Scientist: The target is a UPF0029 domain-containing protein from Rhabditida, possibly just one domain of it.

Target sequence: MLENVGSPIIYTLVTMVKNFLEVKLVLERLLENPKIARATHNIYAYRIIQSKDGRITRLQNCFDDGETGASSKMLQLLEKMRADNVLVIVSRWYGGIHLGPDRFRHITNLTYDILSKLEA

Starting nanobody, numbered sequentially: QVQLQESGGGLVQAGGSLRLSCAASGRTFSFDFMGWYRQAPGKERELVATINNGGSTDYADSVRGRFTIARDNAKNTVYLQMNSLNPEDTAVYYCNAFTFRRKGGKAGDYWGQGTQVTVSS

Predicted structure:
């Protein structure tokens, strides 16, 4: 369940993951693509449910690659939508359009749209 | 330029323990993930354990509960404590450091040379 939401300078990918090992493998596969590897910013956020001894715990984290606050806003969105077992990846290339401070809202809106379609 | 150096491999009896170490040197100071892969003869390399920048860990199902990964940020070193070893754990173990970002260096994978772990019956 991969979604590609494109704009001239932003690529967003949303995929399902069962555990943290799958998060690592997906990121590894994406980095084999030289375009992604050379992106100005690669950021991601994930939420994973683990069941242990009948207890449910969540593994969640995010990583900013110089886009201060962007990954944490994506994680907040996943929490708000109760999107579990999901990895969101955003790659940006500087050099076309300056989105300014609104880029965080744009990234969040695209992520929301993708996640909403996955629920349909 | 990032260099990873593994140590701690060797021969051990089934049921025993080993602790692997991997020291990172070079220009990078913050990886998204550090971890361990292993490759047994005739098999594909598999991810064994990983730890992210914030200290969260995960493990392959085959080692969960027996192996523990830990990170010492001050020394740029990651450790793999391997307990209750069995012959199926015999493999070359590779340290891996990984970043998905570009800032402060190149996005990419970095690998050590590997250290042999042999578990005898």
């Amino acid at each position: 369940m991969l979604e590609n939401v494109g704009s001239p300078i932003i690529y967003t990918l949303v995929t399902m993951v069962k555990n943290f090992l799958e998060v690592k493998l997906v990121l590894e596969r994406l980095l084999e693509n030289p375009k992604i590897a050379r992106a100005t910013h690669n950021i991601y956020a994930y939420r994973i449910i683990q069941s242990k001894d009948g207890r449910i715990t969540r593994l969640q984290n995010c990583f900013d690659d110089g886009e201060t606050g962007a990954s944490s806003k994506m994680l907040q969105l996943l929490e708000k939508m109760r999107a579990d077992n999901v990895l969101v990846i955003v790659s940006r290339w500087y050099g076309g359009i300056h989105l300014g401070p609104d880029r965080f809202r744009h990234i969040t809106n695209l992520t929301y749209d993708i996640l909403s379609k996955l629920e349909a | 330029q990032v260099q990873l150096q593994e140590s701690g491999g060797g021969l051990v009896q089934a049921g025993g323990s080993l602790r692997l170490s991997c020291a990172a040197s070079g220009r990078t100071f913050s990886f998204d993930f550090m971890g361990w892969y292993r490759q047994a003869p005739g098999k594909e390399r598999e991810l064994v354990a990983t730890i992210n920048n914030g200290g969260s860990t995960d493990y392959a199902d085959s080692v969960r509960g027996r192996f523990t990964i830990a990170r010492d940020n001050a020394k740029n070193t990651v450790y793999l404590q391997m307990n209750s070893l069995n012959p199926e754990d015999t493999a070359v173990y590779y340290c891996n450091a990984f970043t998905f970002r570009r800032k402060g260096g190149k996005a990419g994978d970095y690998w050590g040379q590997g250290t042999q772990v042999t578990v005898s019956s």

Colleague: Every structure and binding outcome here is a prediction from modelled complexes, not a measurement.

Scientist: The first step is D32T, in the binder's CDR1. Is the variant predicted to bind more tightly than the starting design?

Colleague: No, less tightly, so the start remains the current lead. Threonine removes a negative charge and adds branching near the backbone. Neither design docks convincingly, so contacts can't explain the difference.

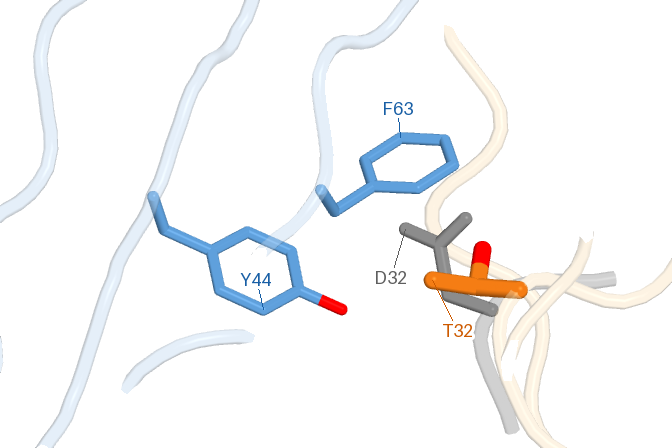
D32T near target Tyr44 and Phe63, with the old side chain gray, the new one orange and target residues blue. The close-ups each come from a single predicted structure, whose polar contacts are dashed; the text counts only contacts that most of the models share.

Scientist: How would you characterise the effect of N52R with N53H, both in CDR2?

Colleague: Unfavourable: predicted binding suffers, and the pair is dropped. Small amides give way to a long cation and a ring, but with the binder's placement still uncertain, I can't blame either one.

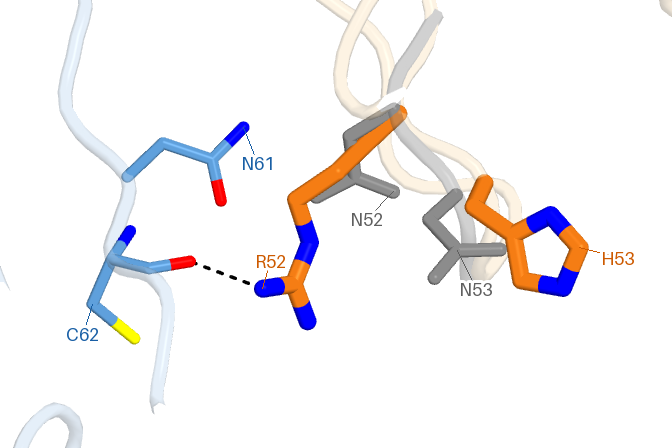
N52R and N53H near target Asn61 and Cys62, with the old binder laid onto the new pose.

Scientist: Does F33Y in CDR1, together with D58M in CDR2, enhance predicted affinity?

Colleague: No, it diminishes it, and the start stays. One substitution adds a hydroxyl to a ring, while the other trades a carboxylate for a flexible nonpolar chain. Again there is no reliable complex to interpret.

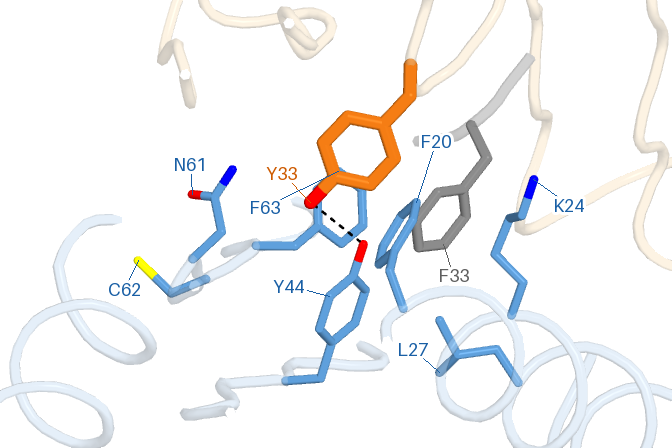
F33Y with target residues including Phe20, Lys24, Leu27 and Tyr44.

Scientist: Would the binder bind better or worse after T99V, in CDR3?

Colleague: Far better, by prediction, and this becomes the current lead. The binder now settles into a credible pose, yet Val99 makes no lasting contact with the target. Valine keeps threonine's branched shape with a methyl in place of the hydroxyl, so it may help indirectly, by stabilising the loop's own conformation.

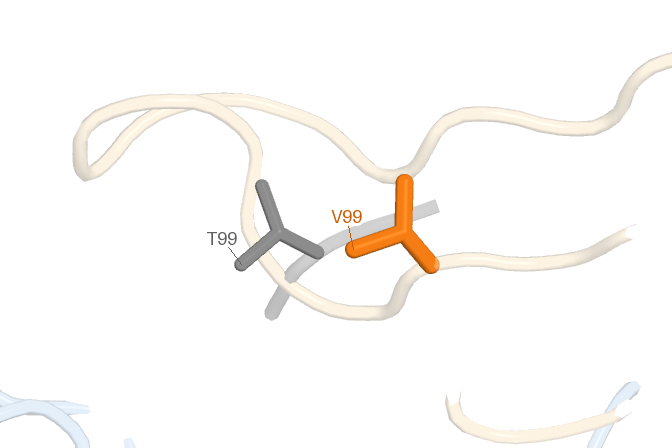
T99V, with no target residue close enough to be drawn.

Scientist: True or false: N52D with S56A, both in CDR2, makes it a weaker binder.

Colleague: False, it is predicted to become stronger, and both substitutions join the current lead. Binder Asn52 rests against the target's Phe20 and hydrogen-bonds to its Tyr46. Asp52 does the same and adds a hydrogen bond to target Asn61, plausibly because a carboxylate is a strong acceptor. Binder residue 56 lies against Phe20 as either serine or alanine. The new bond is a tempting explanation, but the substitutions arrive together, so neither can take the credit.

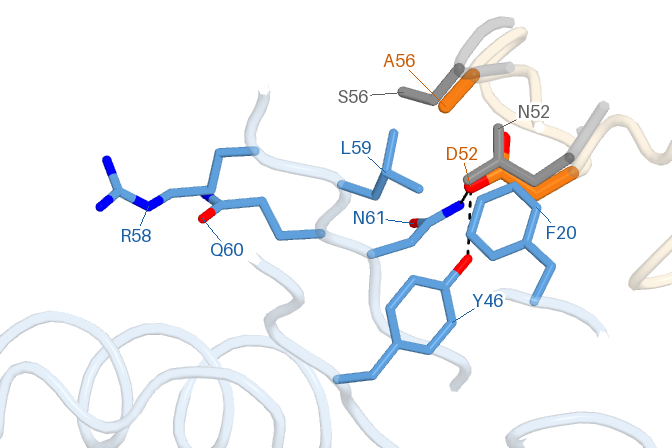
N52D and S56A with target residues including Phe20, Tyr46 and Asn61.

Scientist: Does K103G, in CDR3, bind more tightly than the current lead?

Colleague: No, about as tightly in the model, so it isn't kept. Binder Lys103 has no persistent partner on the target, and glycine only grazes the target's Asp65. The lysine's length and charge seem to contribute little.

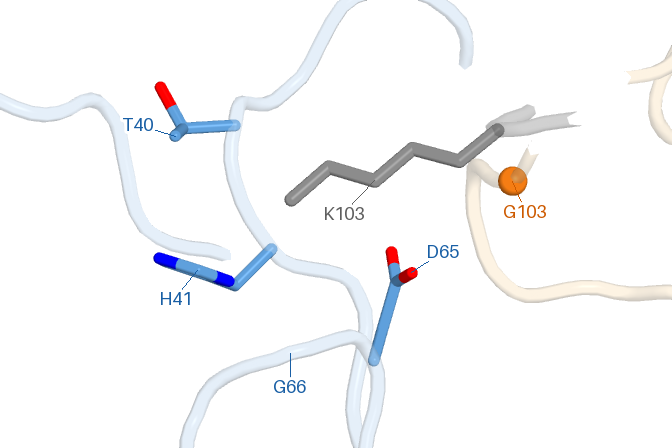
K103G near target Thr40, His41, Asp65 and Gly66.

Scientist: What is the effect of N96S, at the base of CDR3?

Colleague: Neutral: predicted binding is essentially unaltered, and the binder keeps Asn96. The asparagine hydrogen-bonds to Lys24 on a target helix, whereas the shorter serine hardly reaches it. That bond appears dispensable, perhaps because binder Asp109 also engages this lysine.

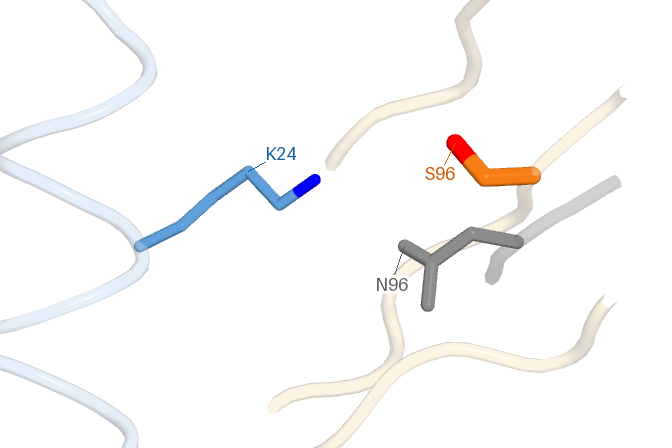
N96S beside target Lys24.

Scientist: Do D32Q in CDR1 and D52G in CDR2 together enhance affinity?

Colleague: No, predicted affinity is greatly diminished, and the current lead stands. Binder Asp32 hydrogen-bonds to the target's Tyr44, but glutamine merely brushes Tyr44 and Phe63. Gly52 has no side chain to replace the aspartate's packing on target Phe20 or its bonds to Tyr46 and Asn61. A potentially repulsive approach between binder Arg64 and target Lys52 also disappears, evidently without making up the loss. Both aspartates may be anchors, though this step can't separate them.

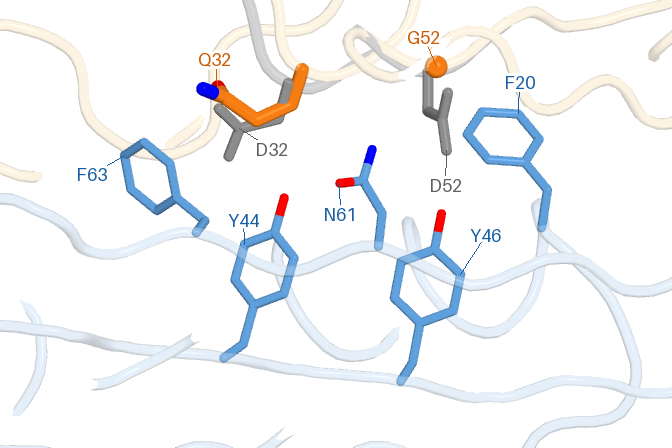
D52G and D32Q with target Phe20, Tyr44, Tyr46, Asn61 and Phe63.

Scientist: Would it bind better or worse with D32P alone?

Colleague: Worse, the prediction says, so the binder retains Asp32. Proline makes only glancing contact with target Tyr44 and can't accept a hydrogen bond through its side chain. Losing that bond probably matters, although proline's constraint on the CDR1 backbone could contribute too.

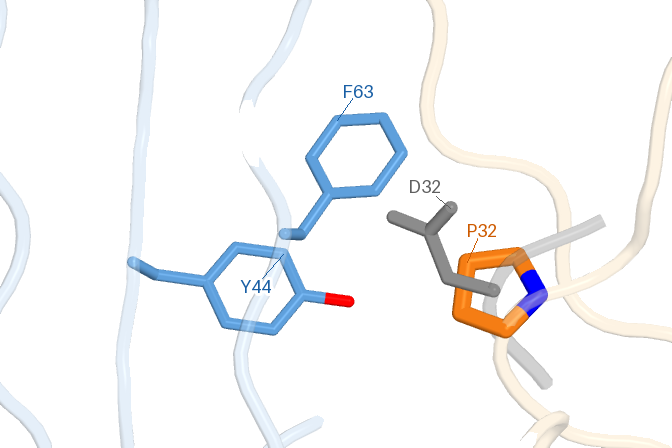
D32P near target Tyr44 and Phe63.

Scientist: True or false: D32Y in CDR1, with F100W in CDR3, weakens binding.

Colleague: True, it is predicted to become much weaker, and neither is adopted. In the current lead, binder Asp32 bonds to target Tyr44, while Phe100 nestles against the target's Leu27, Leu31, Asn42 and Tyr44. With the larger rings, the model no longer finds a dependable pose. Crowding around Tyr44 or loss of the carboxylate could be responsible; tryptophan's own effect is unresolved.

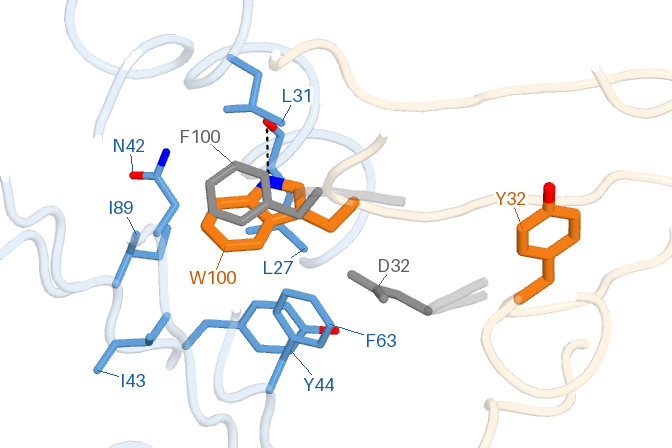
F100W and D32Y with target residues including Leu27, Leu31, Asn42 and Tyr44.

Scientist: Does D32A, paired with K103R in CDR3, bind more tightly than the current lead?

Colleague: No, far less tightly by prediction, and the docking becomes uncertain, so both are discarded. Alanine can't reproduce binder Asp32's bond to target Tyr44, while arginine preserves the charge at a position with no stable target contact. I suspect the alanine, given the other results at binder position 32, but arginine isn't tested alone.

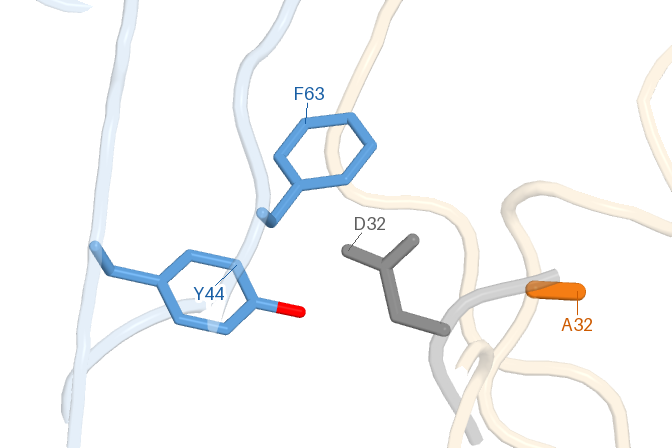
D32A near target Tyr44 and Phe63.

Scientist: How would you characterise D52T, in CDR2?

Colleague: Strongly unfavourable: predicted binding suffers badly, and Asp52 stays in the binder. This substitution alone leaves no trustworthy pose. Aspartate lies against target Phe20 while bonding to Tyr46 and Asn61, and the earlier asparagine also reaches Tyr46. Threonine is polar too, but shorter in reach and branched near the backbone, so the site probably needs a particular geometry as well as polarity.

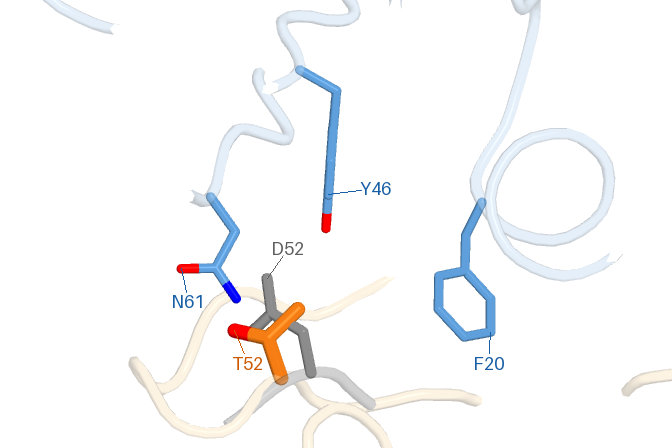
D52T with target Phe20, Tyr46 and Asn61.

Scientist: Does F100T, in CDR3, show enhanced affinity over the current lead?

Colleague: No, the computed affinity is comparable, and the binder keeps Phe100. Threonine still packs against target Leu27 and Tyr44 but gives up the ring's contacts with Leu31 and Asn42. Apparently this patch needn't be completely covered.

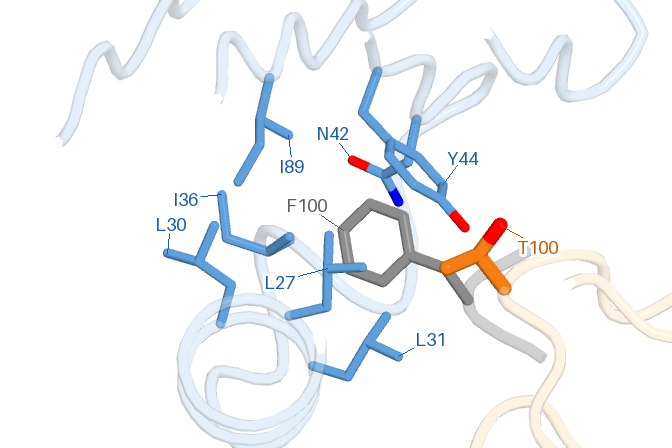
F100T with target residues including Leu27, Leu31, Asn42 and Tyr44.

Scientist: Would it bind better or worse after F100H?

Colleague: Neither, it is expected to be similar, so the current lead is unchanged. Histidine loses phenylalanine's packing on the target's Leu27 and Leu31, stays against Asn42 and Tyr44, and hydrogen-bonds to the Asn42 backbone. The patch has both greasy and polar parts, which may let it accommodate either ring.

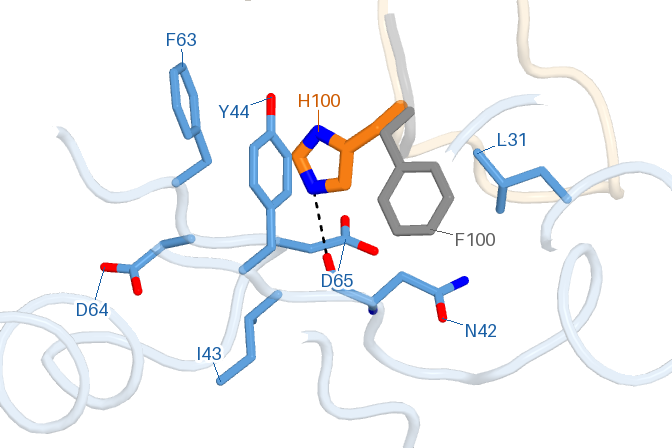
F100H with target residues including Leu31, Asn42, Tyr44 and Phe63.

Scientist: True or false: D109H, in CDR3, makes it a weaker binder.

Colleague: True, far weaker in the prediction, so it isn't carried forward. Binder Asp109 forms a salt bridge with target Lys24, despite sitting against the like-charged Glu28. Histidine still packs on Glu28 and removes that repulsion, but forfeits the bridge.

Scientist: Does anything else move?

Colleague: Yes. Binder Phe33 leaves target Tyr46 and picks up Leu27, binder Thr50 meets target Lys24, and binder Asp58 loses both its packing on target Phe20 and its bond to that residue's backbone. I infer that the salt bridge helps position the whole binder and is worth more than the nearby repulsion costs.

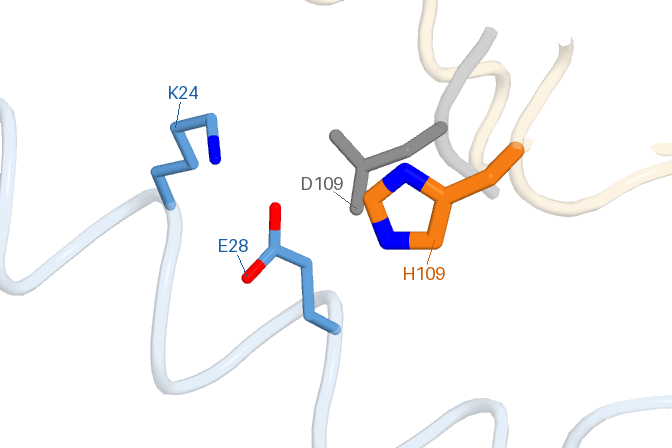
D109H beside target Lys24 and Glu28.

Scientist: Does F100L bind more tightly than the current lead?

Colleague: No, just about as tightly in the model, so phenylalanine remains. Leucine keeps the packing on target Leu31, Asn42 and Tyr44 but loses Leu27. Elsewhere, binder Phe33 gains contact with target Tyr44 and Phe63, and binder Arg102 bonds to the backbone of target Arg38, while binder Asp61 loses its salt bridge to target Lys52. These shifts may offset one another. Notably, each single substitution at binder position 100 preserves contact with Tyr44.

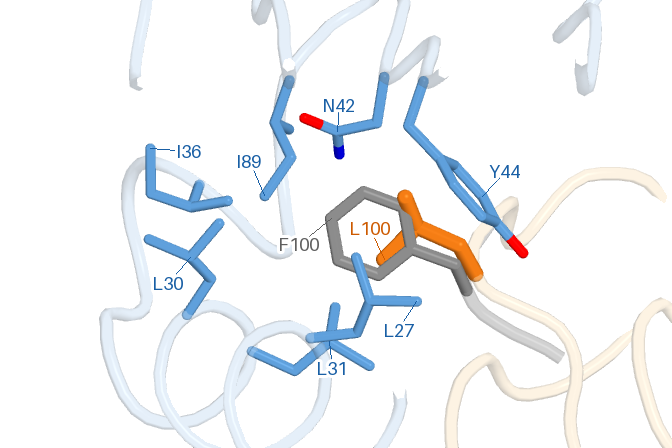
F100L with target residues including Leu27, Leu31, Asn42 and Tyr44.

Scientist: What is the effect of T57A, in the binder's CDR2?

Colleague: Favourable: predicted binding improves, and this becomes the current lead. The threonine only skims target Phe20 and Leu59. Alanine does likewise and also brushes the target's own Thr57, while binder Ala56 stops packing on Phe20. Those contacts don't explain the gain, though a smaller side chain may let CDR2 settle more comfortably.

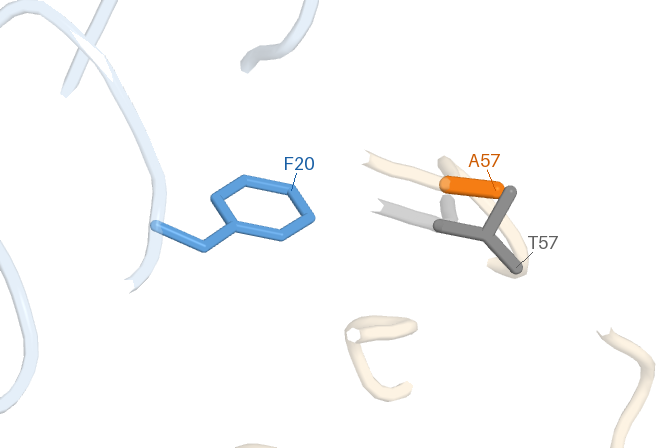
T57A near target Phe20.

Scientist: Which design is best overall?

Colleague: That one, carrying N52D, S56A, T57A and T99V. It is predicted to bind far better than the start, with a confidently modelled interface.

Final sequence: QVQLQESGGGLVQAGGSLRLSCAASGRTFSFDFMGWYRQAPGKERELVATIDNGGAADYADSVRGRFTIARDNAKNTVYLQMNSLNPEDTAVYYCNAFVFRRKGGKAGDYWGQGTQVTVSS

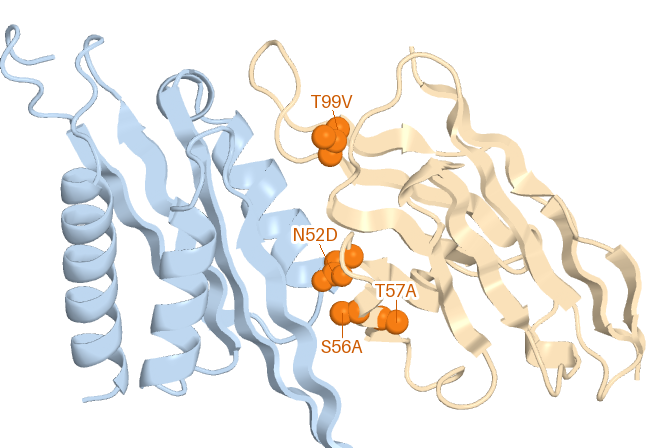
The final complex, with the target pale blue, the binder pale orange and side chains that differ from the start as orange spheres.

Scientist: So what does this target want from a binder?

Colleague: The predictions favor well-placed aspartates at binder positions 32, 52 and 109: Asp32 for target Tyr44, Asp52 for Tyr46 and Asn61, and Asp109 for Lys24. They also favor valine over threonine at binder position 99, and alanine over threonine at 57, probably for indirect reasons.

Around these, the model shows nonpolar packing. Binder Phe33 and Thr50 meet target Phe20, binder Leu47 meets target Leu21, and binder Phe98 and Phe100 cover the helix around target Leu27. Binder Asp58 hydrogen-bonds to target Gln50 and the Phe20 backbone, while binder Arg101 and Asp61 form salt bridges with target Asp65 and Lys52, respectively. Of these positions, only 100 is varied alone, and it accepts threonine, histidine or leucine with little predicted change. Serine at binder position 96 and glycine at 103 are tolerated too.

The predictions argue against replacing the three key aspartates, even with another polar residue or to relieve a nearby repulsion. They also disfavor installing larger rings at binder positions 32 and 100 together.